# Nanobody variants against a bacterial GIY-YIG domain-containing protein

Target, a bacterial GIY-YIG domain-containing protein: MSWKLYIIETKAGKLYTGITTNLTRRLQEHKNKKKGARFFYFSEPQSVVYVEDHISRSSASKREYEIKKMSRTEKMMLIKK

Starting nanobody, numbered sequentially along the chain: EVQLVESGGRLVRTGGSLRLSCAASGRGFLLIRMGWFRQAPGKEREVVAAILWRHDFSWHADFVKGRFTISRDNAKNTVYLQMNSLKPEDTAVYYCAARGYPESTGAGKAYWGQGTQVTVSS

Here is the predicted structure of the unmutated complex.
Amino acid sequence: MSWKLYIIETKAGKLYTGITTNLTRRLQEHKNKKKGARFFYFSEPQSVVYVEDHISRSSASKREYEIKKMSRTEKMMLIKK
Amino acid sequence: EVQLVESGGRLVRTGGSLRLSCAASGRGFLLIRMGWFRQAPGKEREVVAAILWRHDFSWHADFVKGRFTISRDNAKNTVYLQMNSLKPEDTAVYYCAARGYPESTGAGKAYWGQGTQVTVSS
Repeated sequence: MSWKLYIIETKAGKLYTGITTNLTRRLQEHKNKKKGARFFYFSEPQSVVYVEDHISRSSASKREYEIKKMSRTEKMMLIKK
Repeated sequence: EVQLVESGGRLVRTGGSLRLSCAASGRGFLLIRMGWFRQAPGKEREVVAAILWRHDFSWHADFVKGRFTISRDNAKNTVYLQMNSLKPEDTAVYYCAARGYPESTGAGKAYWGQGTQVTVSS
């Protein structure tokens, strides 16, 4: 079982960080919770812009905490790598 | 600005296969992901598949799972959609889309191609 850290961009340009063991299913869950928001990016309000692989929940959680403290500018530098 | 040029749409028989291509060109932006949307007559445009440009992740809509595969060739700035086991319900205009960040702003932008017609006959 592997963990993924991901960053989502909203229509308003906000960046949100999360972790999951199944990113595809997680994106479907996000999509199902938002009606009328299908048009944002590609009709997906929780568009993924960054992914990291992690071997454990502990590693992913530590990274999530680090990224959540970053400014938008710092997150954008990460996404550009 | 980014320009997207799709190609490969044509008439195919049920059960057939088709590969769409979309080449991206332009300057002054960072490409983050690309994808394919489709719009059948009288229906809303819907996402088919998407792929991150810099990371190994792709996503496919449930209605094409196991039949369509998105892929990319970063050297050619091109994204592909391999469509197998085609059905009449797949008949639509297929649009390439890209998301990127202009170098001069922090806001992401979406870009669309002109579309390519895919028709699946009985």

All structures and effects on binding here are a prediction model's plausible guesses, not measurements.

## CDR1, CDR2 and the CDR3 contacts with target E9

Step 1 makes the swaps L30->Y and R99->W in the starting nanobody, and predicted affinity is far lower. In the template, meaning the best design so far, L30 rests against target K80, while R99 forms a salt bridge with target E9 and touches target F42. The variant cannot be placed reliably, and neither swap can be blamed alone.

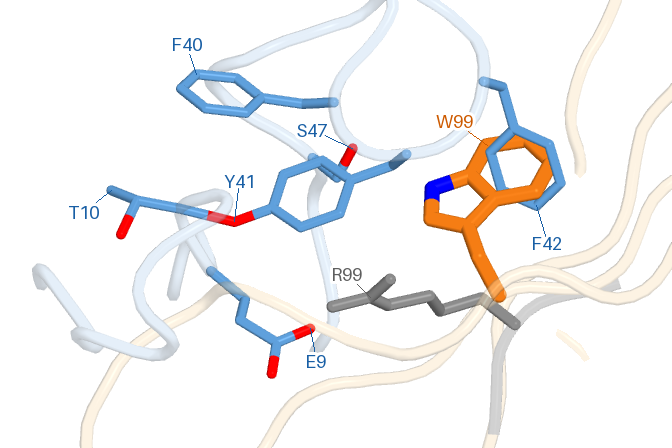
R99->W overlaid on the template's pose, with the old side chain gray, the new one orange and target residues, including E9 and F42, blue. Here and below, any dashes link polar atoms that lie close in one sampled model; some don't hold up in repeat predictions, and the text doesn't count them.

Step 2 tries F57->S, and engagement with the target likely fades. F57 covers a hydrophobic patch of target L23, L27 and V51. The variant has no dependable pose, but serine is presumably too small and polar for that surface.

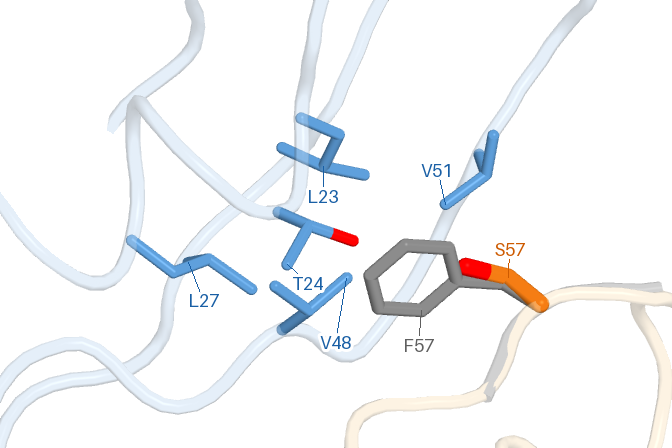
F57->S overlaid on the template's pose, near target L23, L27 and V51.

In step 3, L30->T improves predicted binding, and this variant becomes the template. The smaller, more polar threonine meets target K80, as leucine does. Binder R33 gains a hydrogen bond to the target Q46 backbone, and binder Y101 loses its packing against target E9. These shifts do not clearly explain the gain.

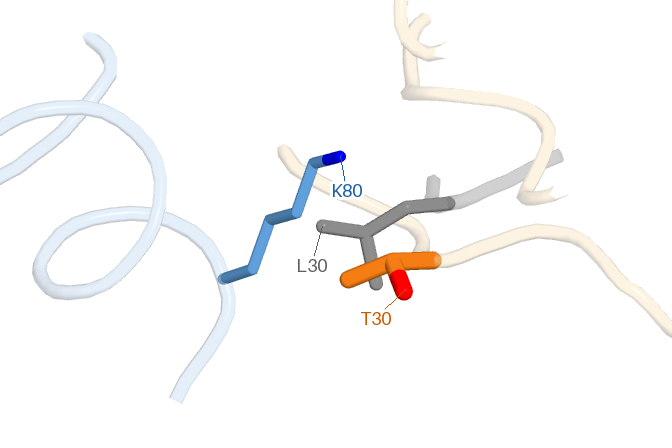
L30->T beside target K80.

Step 4 pairs I32->Y with R54->N, and modelled affinity is much lower than the template's. I32 sits against hydrophobic target V49 and I79, while R54 only grazes target K80 and K81. Tyrosine may be too bulky here, but with two swaps and no trustworthy pose, that remains a guess.

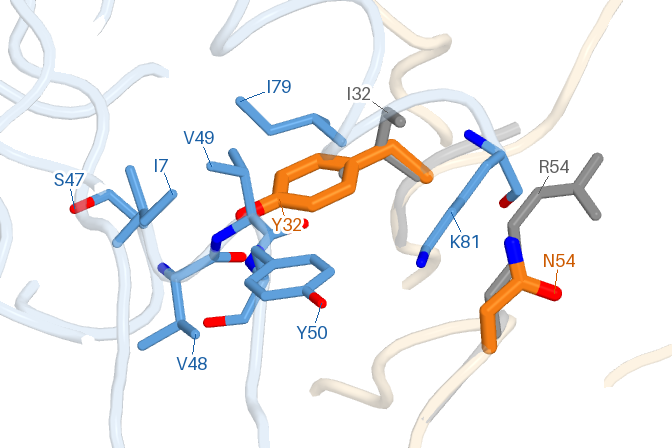
I32->Y and R54->N overlaid on the template's pose, near target V49, I79 and K81.

With F57->W in step 5, engagement likely remains steady, and the template keeps F57. Tryptophan covers the same target L23, L27 and V51 and also reaches V48. The patch seems to accept a larger ring without rewarding it.

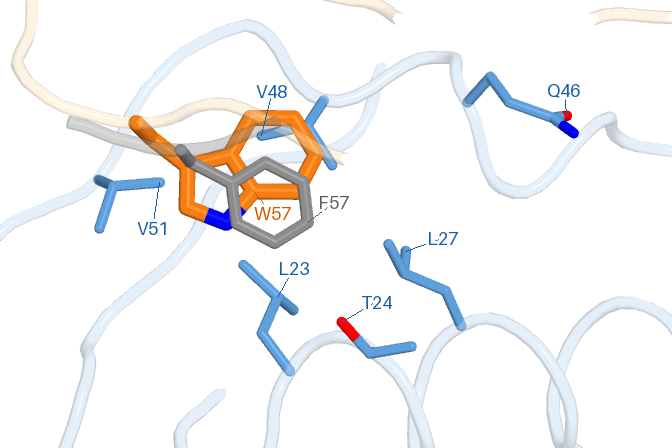
F57->W beside target L23, L27, V48 and V51.

Step 6 combines A97->G and Y101->F, and predicted binding is reduced. Neither residue at binder position 97 holds a steady contact. F101 still lies against target M76 and K80 but lacks the hydroxyl that bonds to target E9. That loss may matter, as may the flexibility glycine adds.

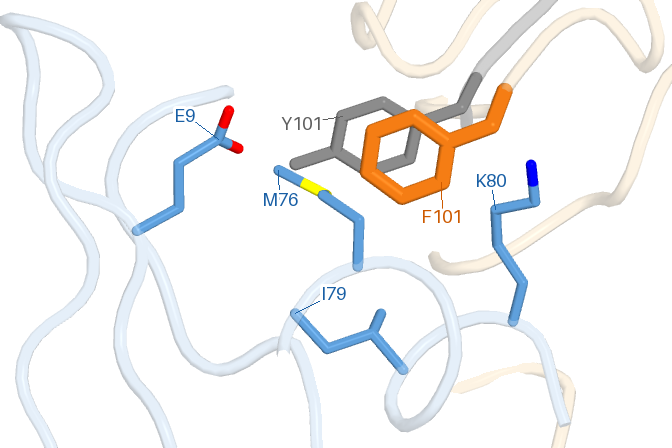
Y101->F beside target E9, M76 and K80.

Step 7 brings H55->R and R99->Q, and computed affinity is about the same, so neither is kept. R55 retains histidine's contact with target Y50, adds target V51 and bonds to the backbone of target L78 and K81. Q99 turns the salt bridge with target E9 into a hydrogen bond. The effects could be small or could cancel.

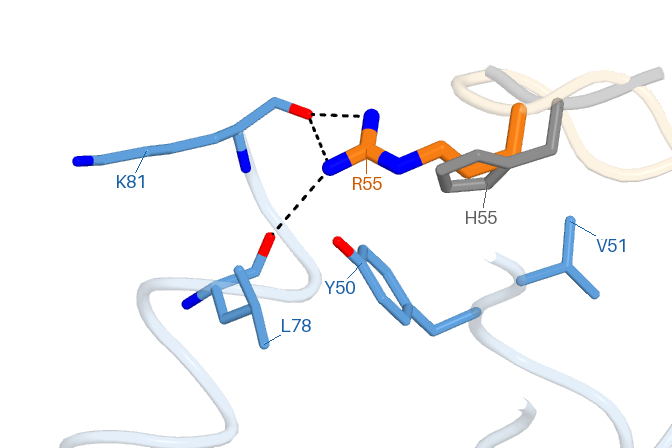
H55->R beside target Y50, V51, L78 and K81.

Step 8 joins R33->A with H55->R, and engagement likely fades sharply. In the template, R33 bonds to the target Q46 backbone and touches target S47, while H55 meets target Y50. No reliable pose emerges. Since step 7 tolerates R55, suspicion falls on shortening R33, though that swap is not tested alone.

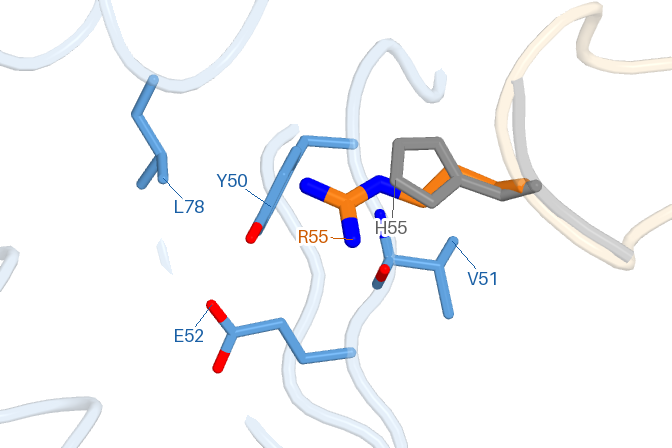
H55->R overlaid on the template's pose, near target Y50, V51 and L78.

## CDR2 and its neighbours along the target's strand and helices

After A50->F and R99->Q in step 9, predicted binding is improved, and both swaps enter the template. Where alanine only brushes target Q46, F50 lies against target L27, P45, Q46 and V48. Q99 again trades the salt bridge with target E9 for a hydrogen bond. Binder V47 now reaches target K31, and binder W59 gains target T24 and Q28. The ring plausibly fills a gap, although the two swaps are not separated.

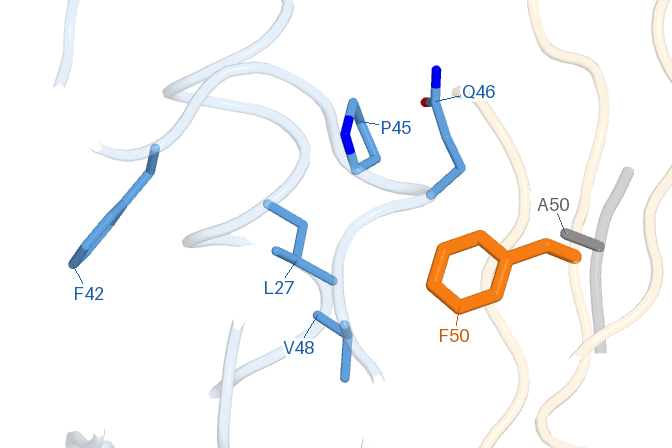
A50->F beside target L27, P45, Q46 and V48.

Step 10 tests R33->Q with G108->Q, and expected affinity is far lower. In this template, R33 bonds to the backbone of target Q46, S47 and V48, while G108 scarcely reaches target E9. Glutamine at 33 may lack arginine's reach and hydrogen-bond donors, but the pose is too uncertain to tell which swap is responsible.

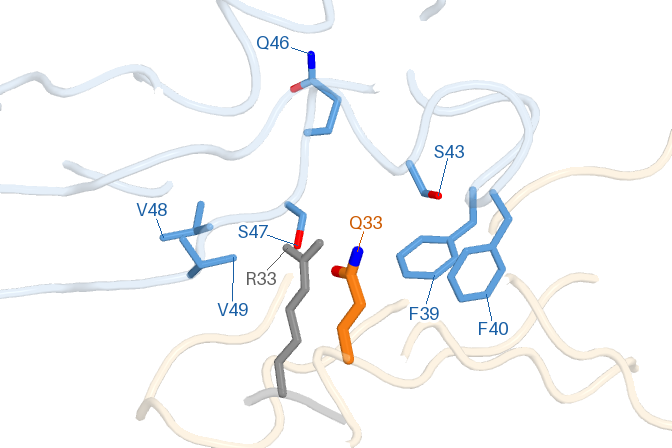
R33->Q near target Q46, S47 and V48.

Step 11 makes S58->L, and engagement likely weakens. Serine skims target T24, and leucine finds no lasting partner. Binder V47 and W59 lose target K31, and binder F50 loses target L27, suggesting that the cost comes from disturbed neighbours.

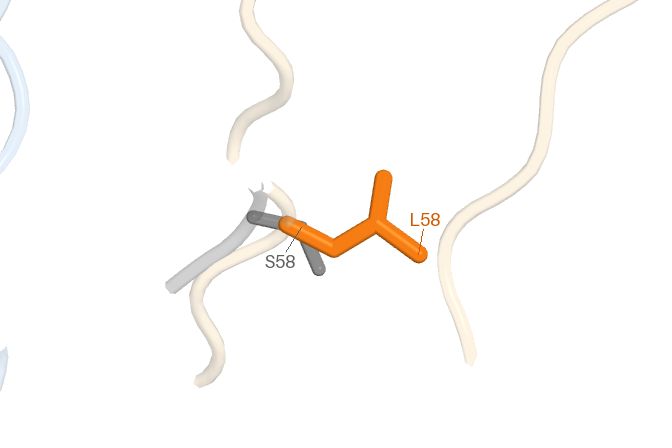
S58->L, with no target residue close enough to draw.

In step 12, F50->A and H55->N greatly reduce predicted binding. A50 gives up the ring's contacts around target L27 and V48 and meets target F40 instead. N55 leaves target Y50 and the I79 backbone to bond with the target V51 backbone. The whole pose shifts, so these positions may together help set how the nanobody sits.

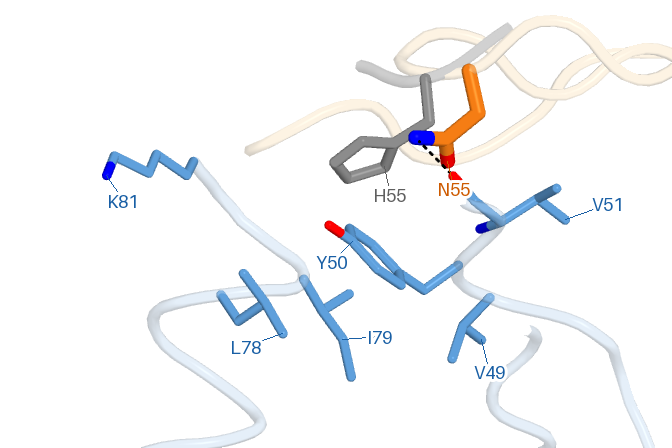
H55->N beside target Y50, V51 and I79.

Step 13 introduces R54->W, and modelled affinity is much lower. In this template, R54 lies along target K80 and bonds to the backbone of K80 and K81, at the end of the target chain. The variant finds no convincing pose, perhaps because a rigid indole cannot reproduce the bonds of a flexible, positively charged arginine.

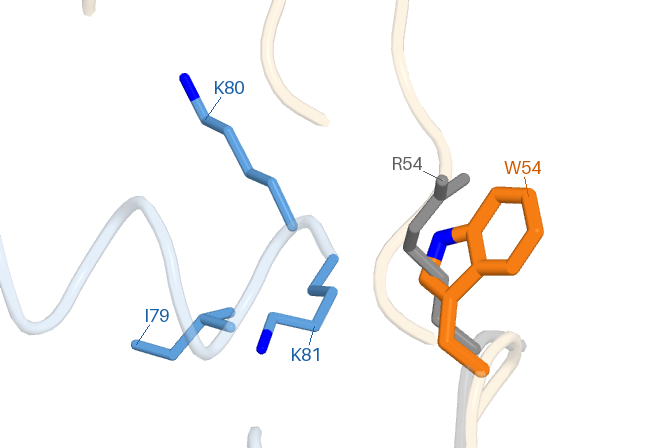
R54->W overlaid on the template's pose, near target I79, K80 and K81.

Step 14 applies R33->L and H55->F, and engagement likely drops steeply. R33 bonds to the target backbone from Q46 to V48, while H55 touches target Y50 and bonds to the target I79 backbone. Neither new side chain can form hydrogen bonds, a possible cause that the uncertain pose cannot confirm.

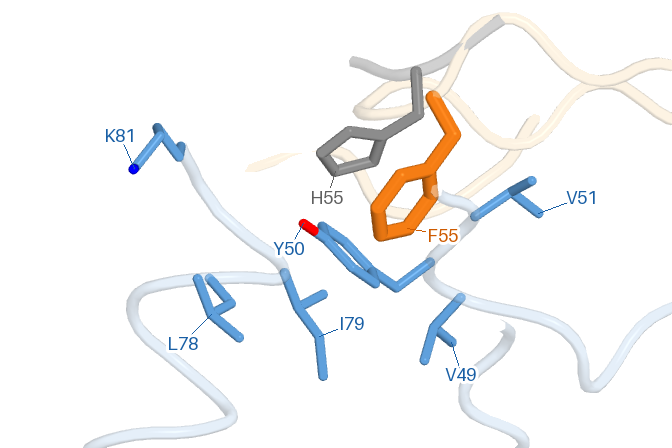
H55->F overlaid on the template's pose, near target Y50 and I79.

With F50->W and L52->I in step 15, computed binding is reduced. W50 keeps target L27 and V48 but loses P45 and Q46. L52 spans the target strand from V48 to V51, whereas I52 touches only V48. Both swaps stay hydrophobic, so shape appears to matter as well.

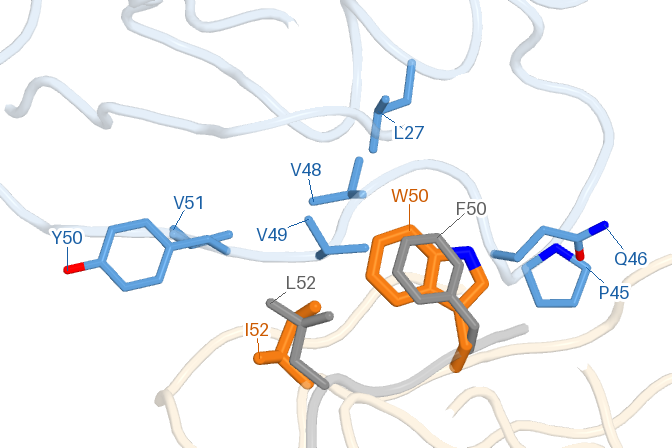
F50->W and L52->I beside target L27 and V48 to V51.

Step 16 tries F50->Y, and predicted affinity is lower. The tyrosine keeps target Q46 and bonds to the target V48 backbone, but no longer packs against target L27, P45 or V48. Binder V47 also loses target K31. The new bond apparently does not repay the lost nonpolar contact.

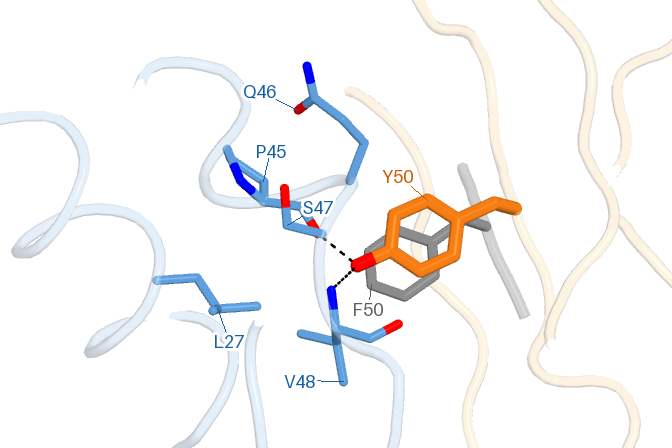
F50->Y beside target L27, P45, Q46 and V48.

Step 17 makes R33->A and H55->R on the current template, and engagement likely holds steady, so the template stays. A33 gives up the backbone bonds to target Q46 through V48 and settles against target F42, as do binder F37 and A97. R55 keeps target Y50 and bonds to the backbone of target L78 and K81 in place of I79. The same pair fares far worse in step 8, so F50 and Q99 together seem to make it tolerable.

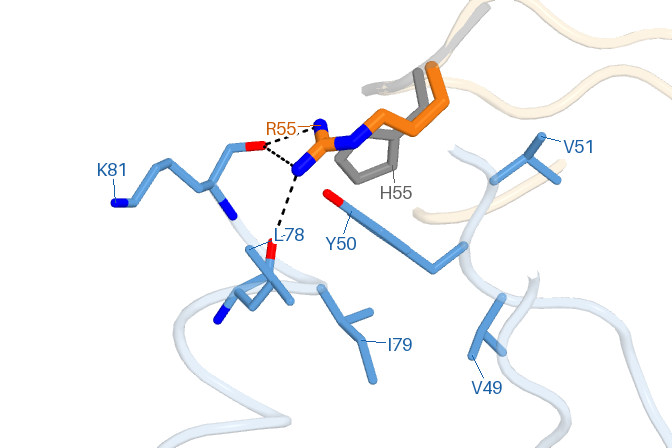
H55->R beside target Y50, L78, I79 and K81.

## CDR2 and the far end of CDR3

In step 18, H55->R and G108->Q improve predicted binding, and both join the template. R55 again keeps target Y50 and exchanges the backbone bond at target I79 for bonds at L78 and K81. Where glycine hardly meets target E9, Q108 rests against it and bonds to the target T10 backbone. Both longer side chains reach new backbone partners, but neither is tested alone.

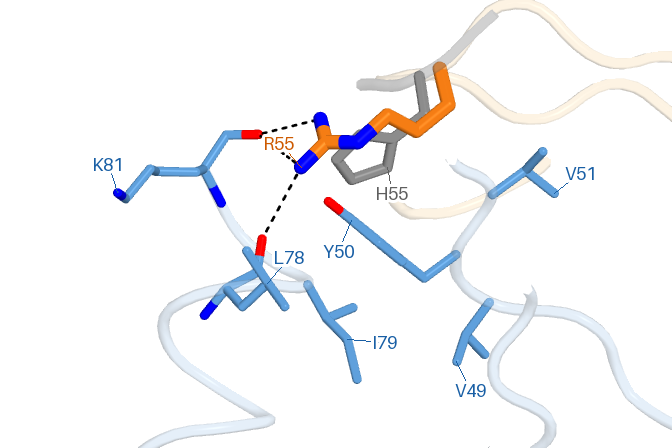
H55->R among target Y50, L78, I79 and K81.

Step 19 combines F57->L and G106->Q, and expected affinity is far lower. L57 keeps target L23 but trades L27 and V51 for V48, and binder L52 loses target V49 and Y50. G106 only skirts target R72 and M76, whereas Q106 bonds to the first and leans on the second. The added polar contacts seemingly fail to offset poorer hydrophobic packing, though either swap could be at fault.

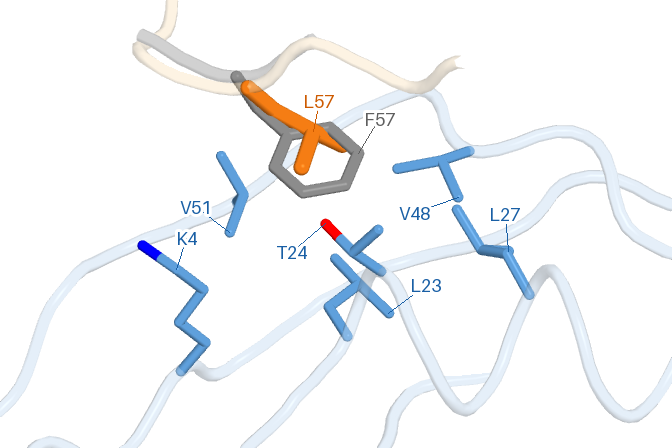
F57->L beside target L23, L27, V48 and V51.

## The whole interface

The best design overall comes from step 18: EVQLVESGGRLVRTGGSLRLSCAASGRGFTLIRMGWFRQAPGKEREVVAFILWRRDFSWHADFVKGRFTISRDNAKNTVYLQMNSLKPEDTAVYYCAAQGYPESTGAQKAYWGQGTQVTVSS

It carries L30->T, A50->F, H55->R, R99->Q and G108->Q. It is predicted to bind far better than the starting nanobody, with moderate confidence in the modelled interface.

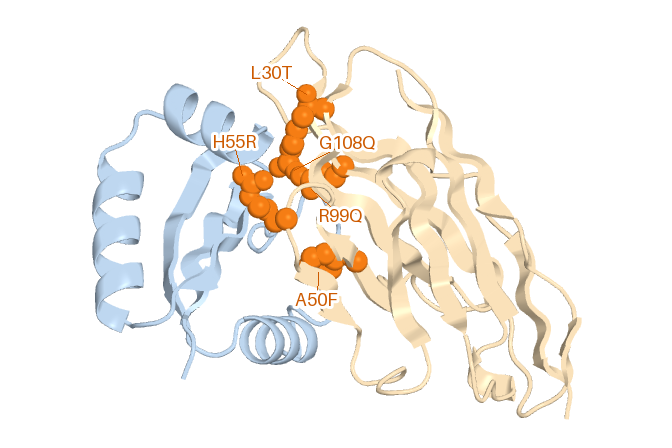
The final complex, with the target pale blue, the binder pale orange and side chains that differ from the start as orange spheres.

The predictions favor a hydrophobic centre on the binder: phenylalanine at 50 against target L27, leucine at 52 along target V48 to V51, and phenylalanine or tryptophan at 57 over target L23, L27 and V51. Binder I32 covers target V49, and binder W59 lies along the target helix from T24 to K31.

Around that centre, they favor polar side chains. Binder R54 and R55 bond to the backbone near the target's end, and binder T30 sits beside target K80. Binder Y101 and Q108 meet target E9, while binder R33 and Q99 rest against target F42.

Single swaps argue against serine at binder position 57, tyrosine at 50, tryptophan at 54 and leucine at 58. Paired swaps add caution about aromatic bulk at 30, 32 or 99, and about replacing R33, whose predicted importance seems to depend on the rest of the interface.